The target was a bacterial DUF3791 domain-containing protein, or possibly one domain of it, with this sequence: MSKISFVSFCIEYYAKHIGKTSDEVYELFKREKVIELLESDYDDLHGMGMEYLMQFIDEYLGVA

The starting binder was an antibody Fv: VH: EVQLLESGPELVRLGASVKVSCKASGYNFIGFAIYWVKQSHGKSLEWIGYIFPAIRRTSYNQKFKGKATLTVDKSSSTAFMHLNSLTSEDSAVYYCARYESGTEDGPPKFYWGQGTSVTVSS VL: DIVMTQAAPSVPVTPGESVSISCRSSKSVVNILGYTVLYWFLQRPGQSPQLLIYRVSNRASGVPDRFSGSGSGTAFTLRISKVEAEDVGVYYCMQGAQRPYTFGGGTKLDVK

Structure prediction before any mutation:
Amino acid sequence: MSKISFVSFCIEYYAKHIGKTSDEVYELFKREKVIELLESDYDDLHGMGMEYLMQFIDEYLGVA
Amino acid sequence: EVQLLESGPELVRLGASVKVSCKASGYNFIGFAIYWVKQSHGKSLEWIGYIFPAIRRTSYNQKFKGKATLTVDKSSSTAFMHLNSLTSEDSAVYYCARYESGTEDGPPKFYWGQGTSVTVSS
Amino acid sequence: DIVMTQAAPSVPVTPGESVSISCRSSKSVVNILGYTVLYWFLQRPGQSPQLLIYRVSNRASGVPDRFSGSGSGTAFTLRISKVEAEDVGVYYCMQGAQRPYTFGGGTKLDVK
């Protein structure tokens, strides 16, 4: 899986996770630098399950 | 059934260190963050920080940076909190908790340990 | 840091009566997703905290209908109708909108 595909996958799944559109989540991730986070931690993250990734992103964003 | 079992009560000297353990069972330990919370006697709860076990990513309340260090042992499914340079103000009950944020599909969930009492004596 | 204030340290109540517990935040507790992240916890004597209410007004799993939450802006209320003896304990509000996450000072419900 490429970094681009990984980031796109996280955007789509997170959109379902919080009940928003993928476009809204892309803008959120861009604004909050989540894309940079996912790219920088790619080696550690891309093998994790989606539930783990959704909680990881939630904690980064400060969603509790 | 998700369970977090904390280590037993600690009586420790001023200036010493203590390590509290939090053993998880009933779920995939590396898949969820572990939070740590302090409750001083007769006082409210304070968030210390969390650790993501899979990549050992931590975040600390600035108040506890330098005081607390969070680690995990993946092979034993155990989280640890190390407190250094203990003072009387560190006497408290310390909780570990697994937290799962809520979504449209369900509420957030908290699974708490039973608490570890730490008493710092002179 | 967002300061959470529960002005009443304790409230006496007789079983069967209703009671309200107030919580105020020093700042907005709306997170970057637009959710008002205000929780209510109960800590019964000798027990760990348990979640009662999340996001202002939603009951957690297994929480009886007599517990309800309300509020807006920076002012929030937990209401307990028909208080039972098992409701004894300390009630905490908590914000999860901004790190560090912070708790109110607690309100002890003194059930006679």
């Amino acid at each position: 899986m490429s970094k681009i595909s990984f980031v796109s996958f996280c955007i789509e799944y997170y959109a379902k996770h919080i009940g928003k559109t993928s476009d809204e989540v892309y803008e959120l991730f861009k604004r909050e630098k989540v894309i940079e986070l996912l790219e920088s931690d790619y080696d550690d993250l891309h093998g994790m399950g989606m539930e783990y990734l959704m909680q990881f992103i939630d904690e980064y964003l400060g969603v509790a | 059934e998700v369970q977090l079992l904390e280590s037993g009560p600690e009586l420790v000297r001023l200036g010493a260190s203590v390590k509290v353990s939090c053993k998880a069972s009933g779920y995939n330990f590396i898949g969820f963050a572990i939070y740590w919370v302090k409750q001083s006697h007769g006082k409210s709860l304070e968030w210390i920080g969390y650790i993501f076990p899979a990549i050992r990513r931590t975040s600390y309340n600035q108040k506890f940076k330098g005081k607390a260090t969070l680690t995990v042992d993946k092979s034993s499914s155990t989280a640890f909190m190390h407190l250094n340079s203990l003072t009387s103000e560190d006497s408290a009950v310390y909780y570990c908790a697994r937290y799962e944020s809520g979504t449209e599909d369900g509420p957030p969930k908290f699974y708490w340990g039973q608490g570890t009492s730490v008493t710092v004596s002179s | 840091d967002i300061v959470m204030t529960q002005a009443a340290p304790s409230v006496p109540v007789t079983p069967g009566e209703s009671v309200s517990i107030s919580c105020r935040s020093s700042k907005s507790v709306v997170n970057i997703l637009g959710y008002t992240v205000l929780y209510w916890f109960l800590q019964r004597p000798g027990q760990s905290p348990q979640l009662l209410i999340y996001r202002v007004s939603n009951r957690a799993s297994g929480v009886p209908d007599r517990f309800s939450g309300s509020g807006s802006g920076t002012a929030f209320t937990l209401r307990i109708s028909k208080v039972e003896a098992e409701d004894v304990g300390v009630y905490y509000c908590m914000q999860g909108a901004q790190r560090p996450y912070t708790f109110g000072g607690g309100t002890k419900l003194d059930v006679k």

The site was largely helical, with acidic D41, D44, D58 and E59 lying among nonpolar groups such as L28, F56 and L61, and it extended onto a short tail ending in V63 and A64. Binder residues are marked VH or VL, all others belong to the target, and numbering is sequential along each chain. Every structure and effect described here was predicted by computation, and none was measured. Each design was built on and compared with the best one so far, called the reference.

When VH I55→K + VL R99→L was introduced, the predicted verdict for binding was impairment. VH I55, in CDR-H2, had rested against target D44 and F56, and VL R99, in CDR-L3, had hydrogen-bonded to the backbone of E59. Lysine may have suited the aromatic ring poorly, and a leucine side chain cannot donate a hydrogen bond, but the complex was too uncertain to show what either did.

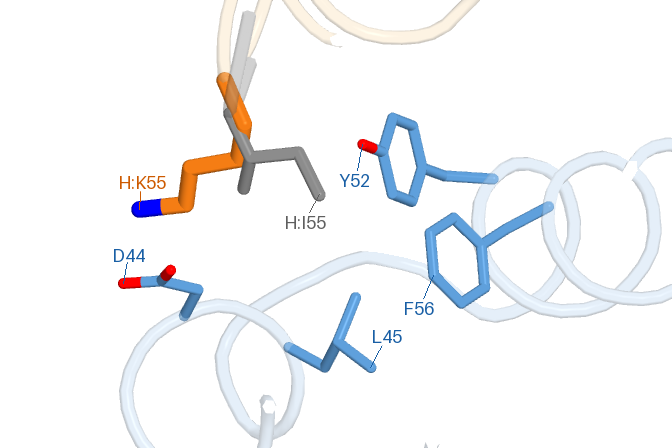
VH I55→K beside target D44, L45, Y52 and F56, with the old side chain gray, the new one orange and target residues blue. Here and below, any dashes link polar atoms that lie close in one sampled model; the text goes by what most predictions agree on, which may be fewer bonds.

VH E100→Q + VL I32→V was likely an improvement, and became the reference. In CDR-L1, the smaller valine kept isoleucine's contacts with target L28, E32 and L61. VH position 100, in CDR-H3, only grazed Q55 before and after, though shedding a negative charge near an acidic surface may have helped. Elsewhere, VH R57 came against L37 and VH Y99 gained a hydrogen bond to the V63 backbone. Neither substitution could be credited alone.

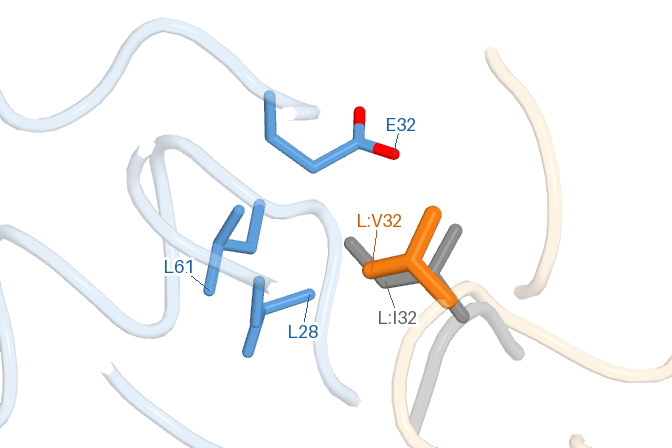
VL I32→V with target L28, E32 and L61.

Following VH S101→G + VL L33→F, the target was expected to be bound less well than by the reference. VH S101, in CDR-H3, had touched and hydrogen-bonded to target D58, while VL L33, in CDR-L1, had lain among I18, L28 and V63. Glycine removed a hydroxyl and phenylalanine demanded more room. Either could have been costly, but no reliable arrangement emerged to tell.

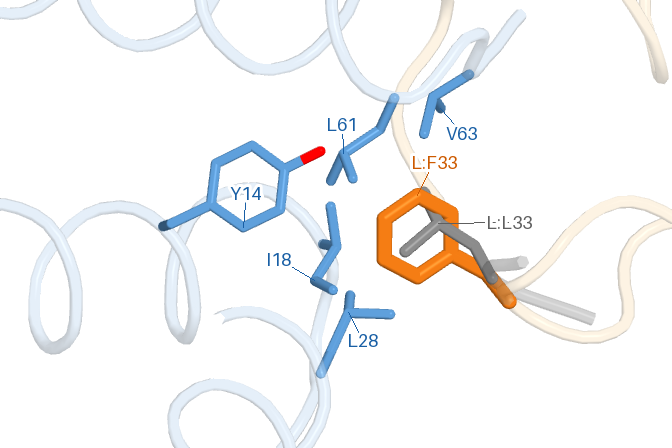
VL L33→F with target Y14, I18, L28, L61 and V63.

With VH F32→I + VH A33→R + VH S101→M, the computed verdict was weaker binding. In CDR-H1, the ring that had leaned on target Q55 was removed, and a long cation replaced an alanine at the edge of E59. Methionine, like glycine before it, lacked serine's hydroxyl for D58. The binder could not be placed with confidence, so the new contacts remained unknown.

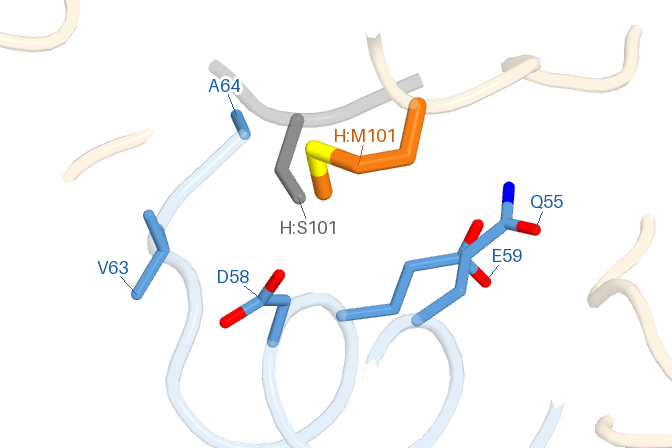
VH S101→M with target Q55, D58, E59, V63 and A64.

VH R57→I + VL N31→Y was likely a setback. VH R57, in CDR-H2, had lain against target L37 and formed a salt bridge with D41, which isoleucine could not reproduce. In CDR-L1, a bulky ring replaced an asparagine that had only brushed G62, V63 and A64. Loss of the charge pair was a plausible cause, although the modelled complex was too doubtful to confirm it.

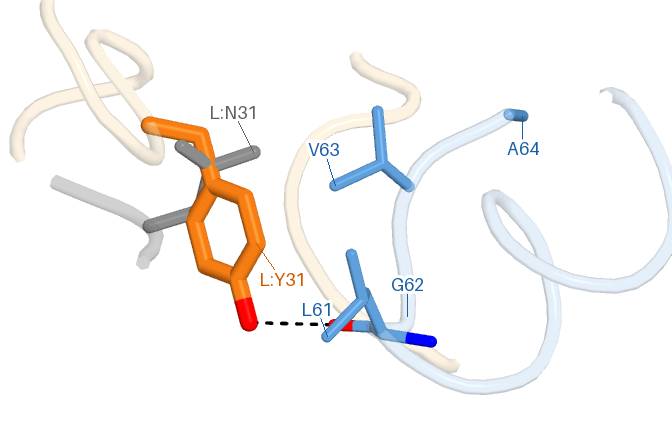
VL N31→Y with target L61, G62, V63 and A64.

Following VH A54→V, the target was predicted to be bound better, and this design became the reference. The CDR-H2 alanine had touched target Y52, whereas valine reached D44, L45, M48 and F56. As the sole substitution it accounted for the gain, probably because its branched side chain covered a mostly nonpolar patch more fully. VH F32 also met Y52, VH I55 met D41 and VH P108 met A64, while VL L33 parted from I18.

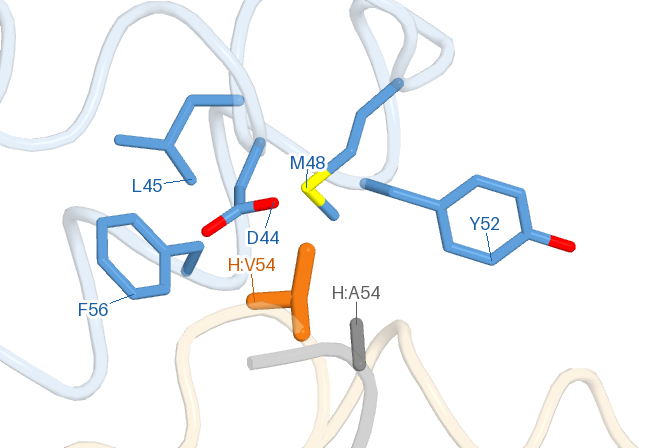
VH A54→V with target D44, L45, M48, Y52 and F56.

When VH I55→T + VH Q100→H was introduced, the predicted verdict was improvement, and both were carried forward. Threonine retained the contacts with target D41, D44, L45 and F56. Branched like isoleucine but bearing a hydroxyl, it may have better suited this boundary between acidic and nonpolar groups. Histidine, like glutamine, merely skimmed Q55, and its share of the gain was unresolved. VH I30 now touched M48 and VH Y35 pressed on E59, while VH P108 drew back from A64.

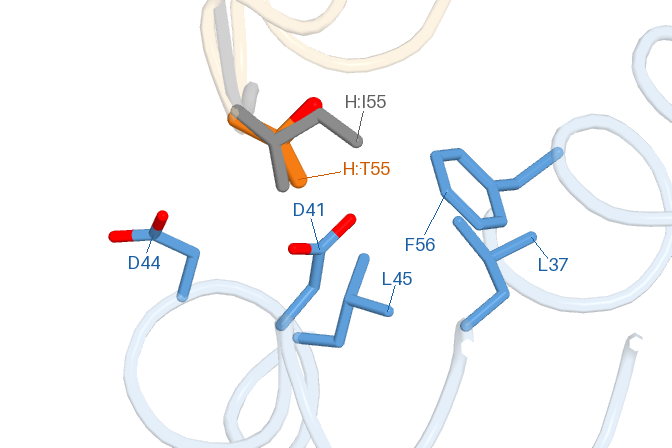
VH I55→T with target L37, D41, D44, L45 and F56.

VL R55→M was likely a wash, and the reference kept its arginine. Both side chains lay against target A64 from CDR-L2, and with methionine VH Y99 also settled on that residue. A long side chain apparently served here with or without a positive charge.

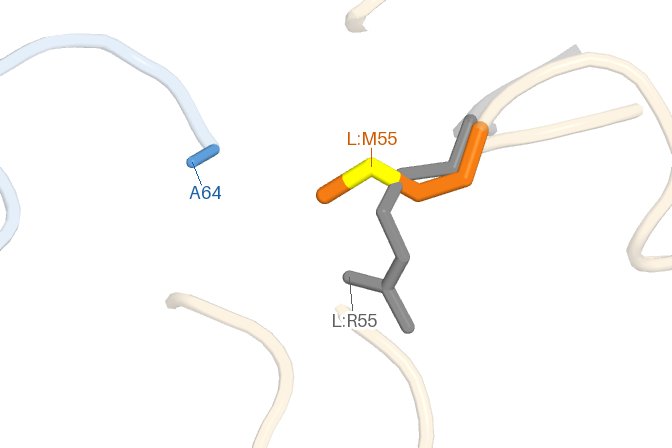
VL R55→M with target A64.

Following VH P108→L, the target was expected to be bound about as well as before, and proline stayed. This CDR-H3 residue had made only glancing contact with target A64, and leucine found no lasting partner, so the added nonpolar bulk seemed to have nothing to cover.

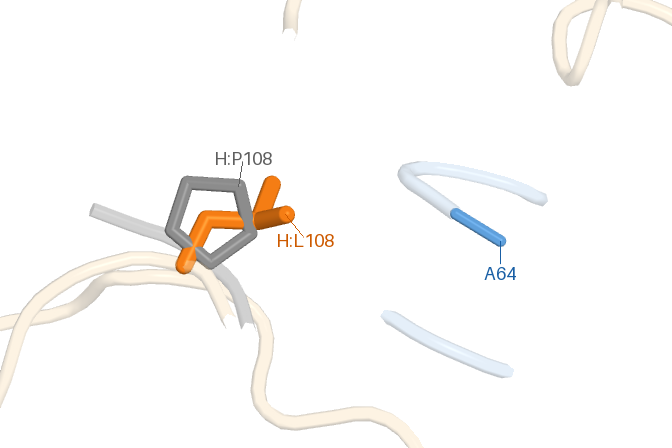
VH P108→L with target A64.

With VH Y35→F + VH Y50→L + VH T55→Q, the predicted verdict was severe impairment. VH Y35, in CDR-H1, had pressed against and hydrogen-bonded to target E59; phenylalanine, lacking the hydroxyl, scarcely reached it. In CDR-H2, VH Y50 had brushed E59 and Y60, and leucine brushed only E59. Glutamine at VH position 55 kept D44 and hydrogen-bonded to Y52 but gave up D41, L45 and F56. VH N28 also lost Y52, and VH F32 lost Y52 and Q55. New contacts elsewhere, including a hydrogen bond from VH T103 to the H17 backbone, evidently did not compensate, though the damage could not be assigned to any one substitution.

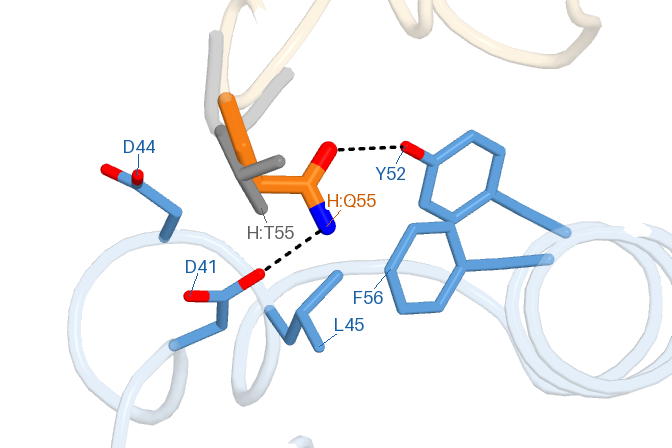
VH T55→Q with target D41, D44, L45, Y52 and F56.

VH V54→A + VH T55→I was likely a major setback. With both starting residues restored, alanine touched only target M48 and isoleucine only D44 and F56, so the pair no longer covered D41 or L45. CDR-H1 loosened as well: VH N28 and VH F32 left Y52, and the VH A33 backbone lost its hydrogen bond to E59. Although VH E104 gained I18 and VL Y101 gained A64, the result suggested that the fit of CDR-H2 helped seat the neighbouring loop.

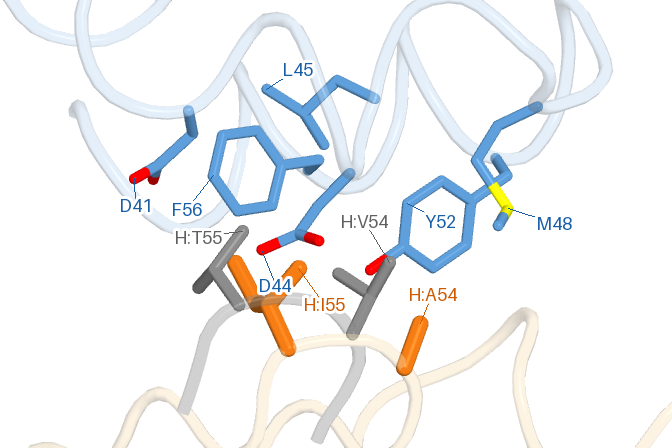
VH V54→A + VH T55→I with target D41, D44, L45, M48, Y52 and F56.

Following VH F32→Y + VH G102→P + VH G106→S, the target was predicted to be bound better, and all three entered the reference. Tyrosine preserved the ring's contacts with target Y52 and Q55. In CDR-H3, proline reached A64 where glycine had made no stable contact, while VH position 106 remained without a steady partner. VL V32 lost L61. Replacing glycines may have stiffened the loop, but the contributions were not separated.

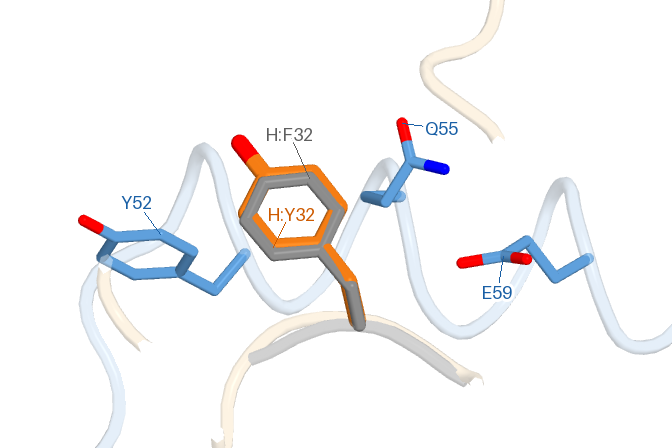
VH F32→Y with target Y52, Q55 and E59.

When VH Y32→G + VH Y99→R was introduced, the computed verdict was much weaker binding. Glycine abandoned target Y52 and Q55 and only grazed E59. VH Y99, in CDR-H3, had lain against E59 and V63, bonded through its own backbone to Q55, and hydrogen-bonded to the A64 backbone; arginine merely rested on A64. VH Y35 also lost its hold on E59, and the VH S101 backbone its bond to Q55. Removing the two rings seemed to unsettle a wider network, which new contacts from VL N31 to G62 and VL V32 to L61 did not offset.

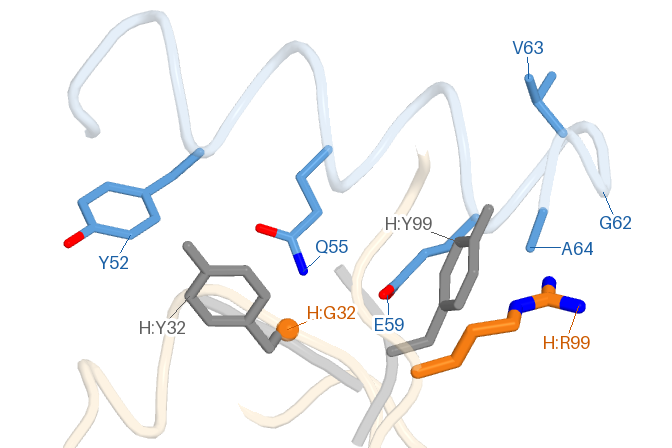
VH Y32→G + VH Y99→R with target Y52, Q55, E59, G62, V63 and A64.

VH F52→V was likely neutral, and was not retained. The CDR-H2 phenylalanine had spanned target F56 and E59, whereas valine met F56 alone. VH Y99 also slipped off E59, while VL V32 regained L61. A smaller nonpolar group appeared sufficient beside F56.

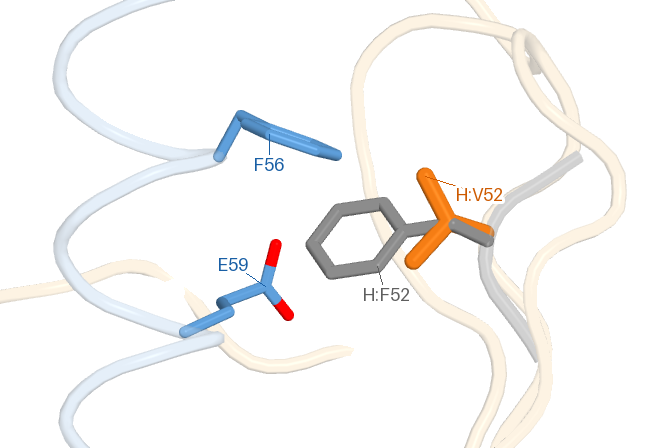
VH F52→V with target F56 and E59.

Following VL V37→I, the target was expected to be bound about as well as by the reference, which stood. Either CDR-L1 side chain rested on target A64. VL Y39 gained a hydrogen bond to the A64 backbone and VL V32 touched L61, and the contacts did not explain why these additions brought no benefit.

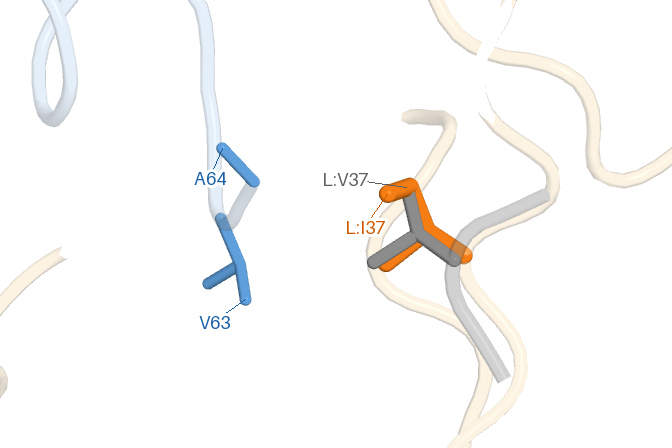
VL V37→I with target V63 and A64.

With VL V32→I, the predicted verdict was essentially no change, and valine remained. Valine had touched target L28 and E32, while isoleucine touched E32 and L61, trading one leucine for another. This hinted that the earlier gain from VH E100→Q + VL I32→V owed more to the VH substitution, although the surrounding design had since changed.

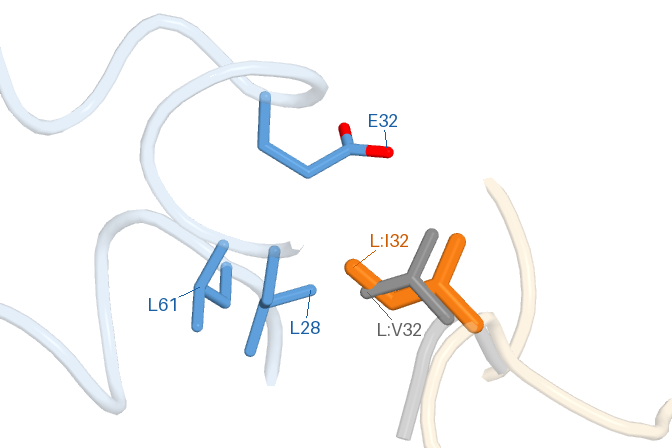
VL V32→I with target L28, E32 and L61.

The best design overall carried VH F32→Y + VH A54→V + VH I55→T + VH E100→H + VH G102→P + VH G106→S + VL I32→V. Its interface was modelled with confidence, and it was predicted to bind far better than the starting Fv. Its sequence was: VH: EVQLLESGPELVRLGASVKVSCKASGYNFIGYAIYWVKQSHGKSLEWIGYIFPVTRRTSYNQKFKGKATLTVDKSSSTAFMHLNSLTSEDSAVYYCARYHSPTEDSPPKFYWGQGTSVTVSS VL: DIVMTQAAPSVPVTPGESVSISCRSSKSVVNVLGYTVLYWFLQRPGQSPQLLIYRVSNRASGVPDRFSGSGSGTAFTLRISKVEAEDVGVYYCMQGAQRPYTFGGGTKLDVK

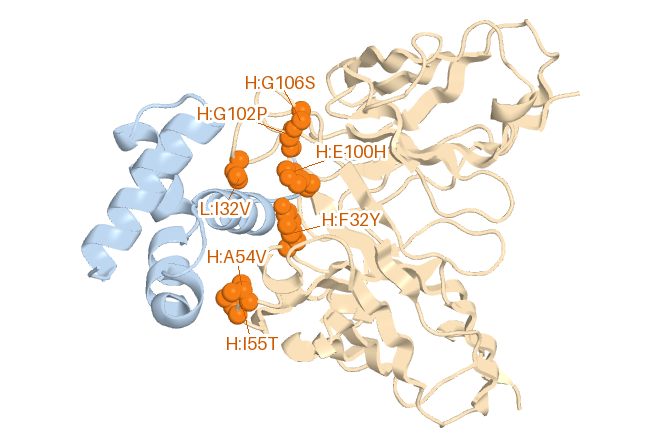
The whole final complex, with the target pale blue, the binder pale orange and the side chains that differ from the start as orange spheres.

Against this target, the predictions favored compact, branched side chains in CDR-H2: valine at VH 54 against M48 and F56, the clearest single gain, and threonine at VH 55 where D41 and D44 met L45 and F56. Beside them, VH R57 supplied a positive charge for D41. The favored designs also kept an aromatic ring at VH 32 over Y52 and Q55, tyrosines at VH 35 and VH 99 around E59 and the tail, and a small hydrogen-bond donor at VH 101 for D58. An uncharged residue at VH 100 and fewer glycines in CDR-H3 accompanied gains, although the evidence for all but VH 54 came from combined substitutions.

VL contributed aliphatic contacts near L28 and hydrogen bonds to the target backbone from E59 into the tail. There was latitude for the nonpolar replacements tried at VL 32, VL 37, VL 55, VH 52 and VH 108. The predictions disfavored combinations that shrank VH 54, put a long polar side chain at VH 55, stripped the rings from VH 32 and VH 99, or removed the polar partners of target D41, D58 and E59.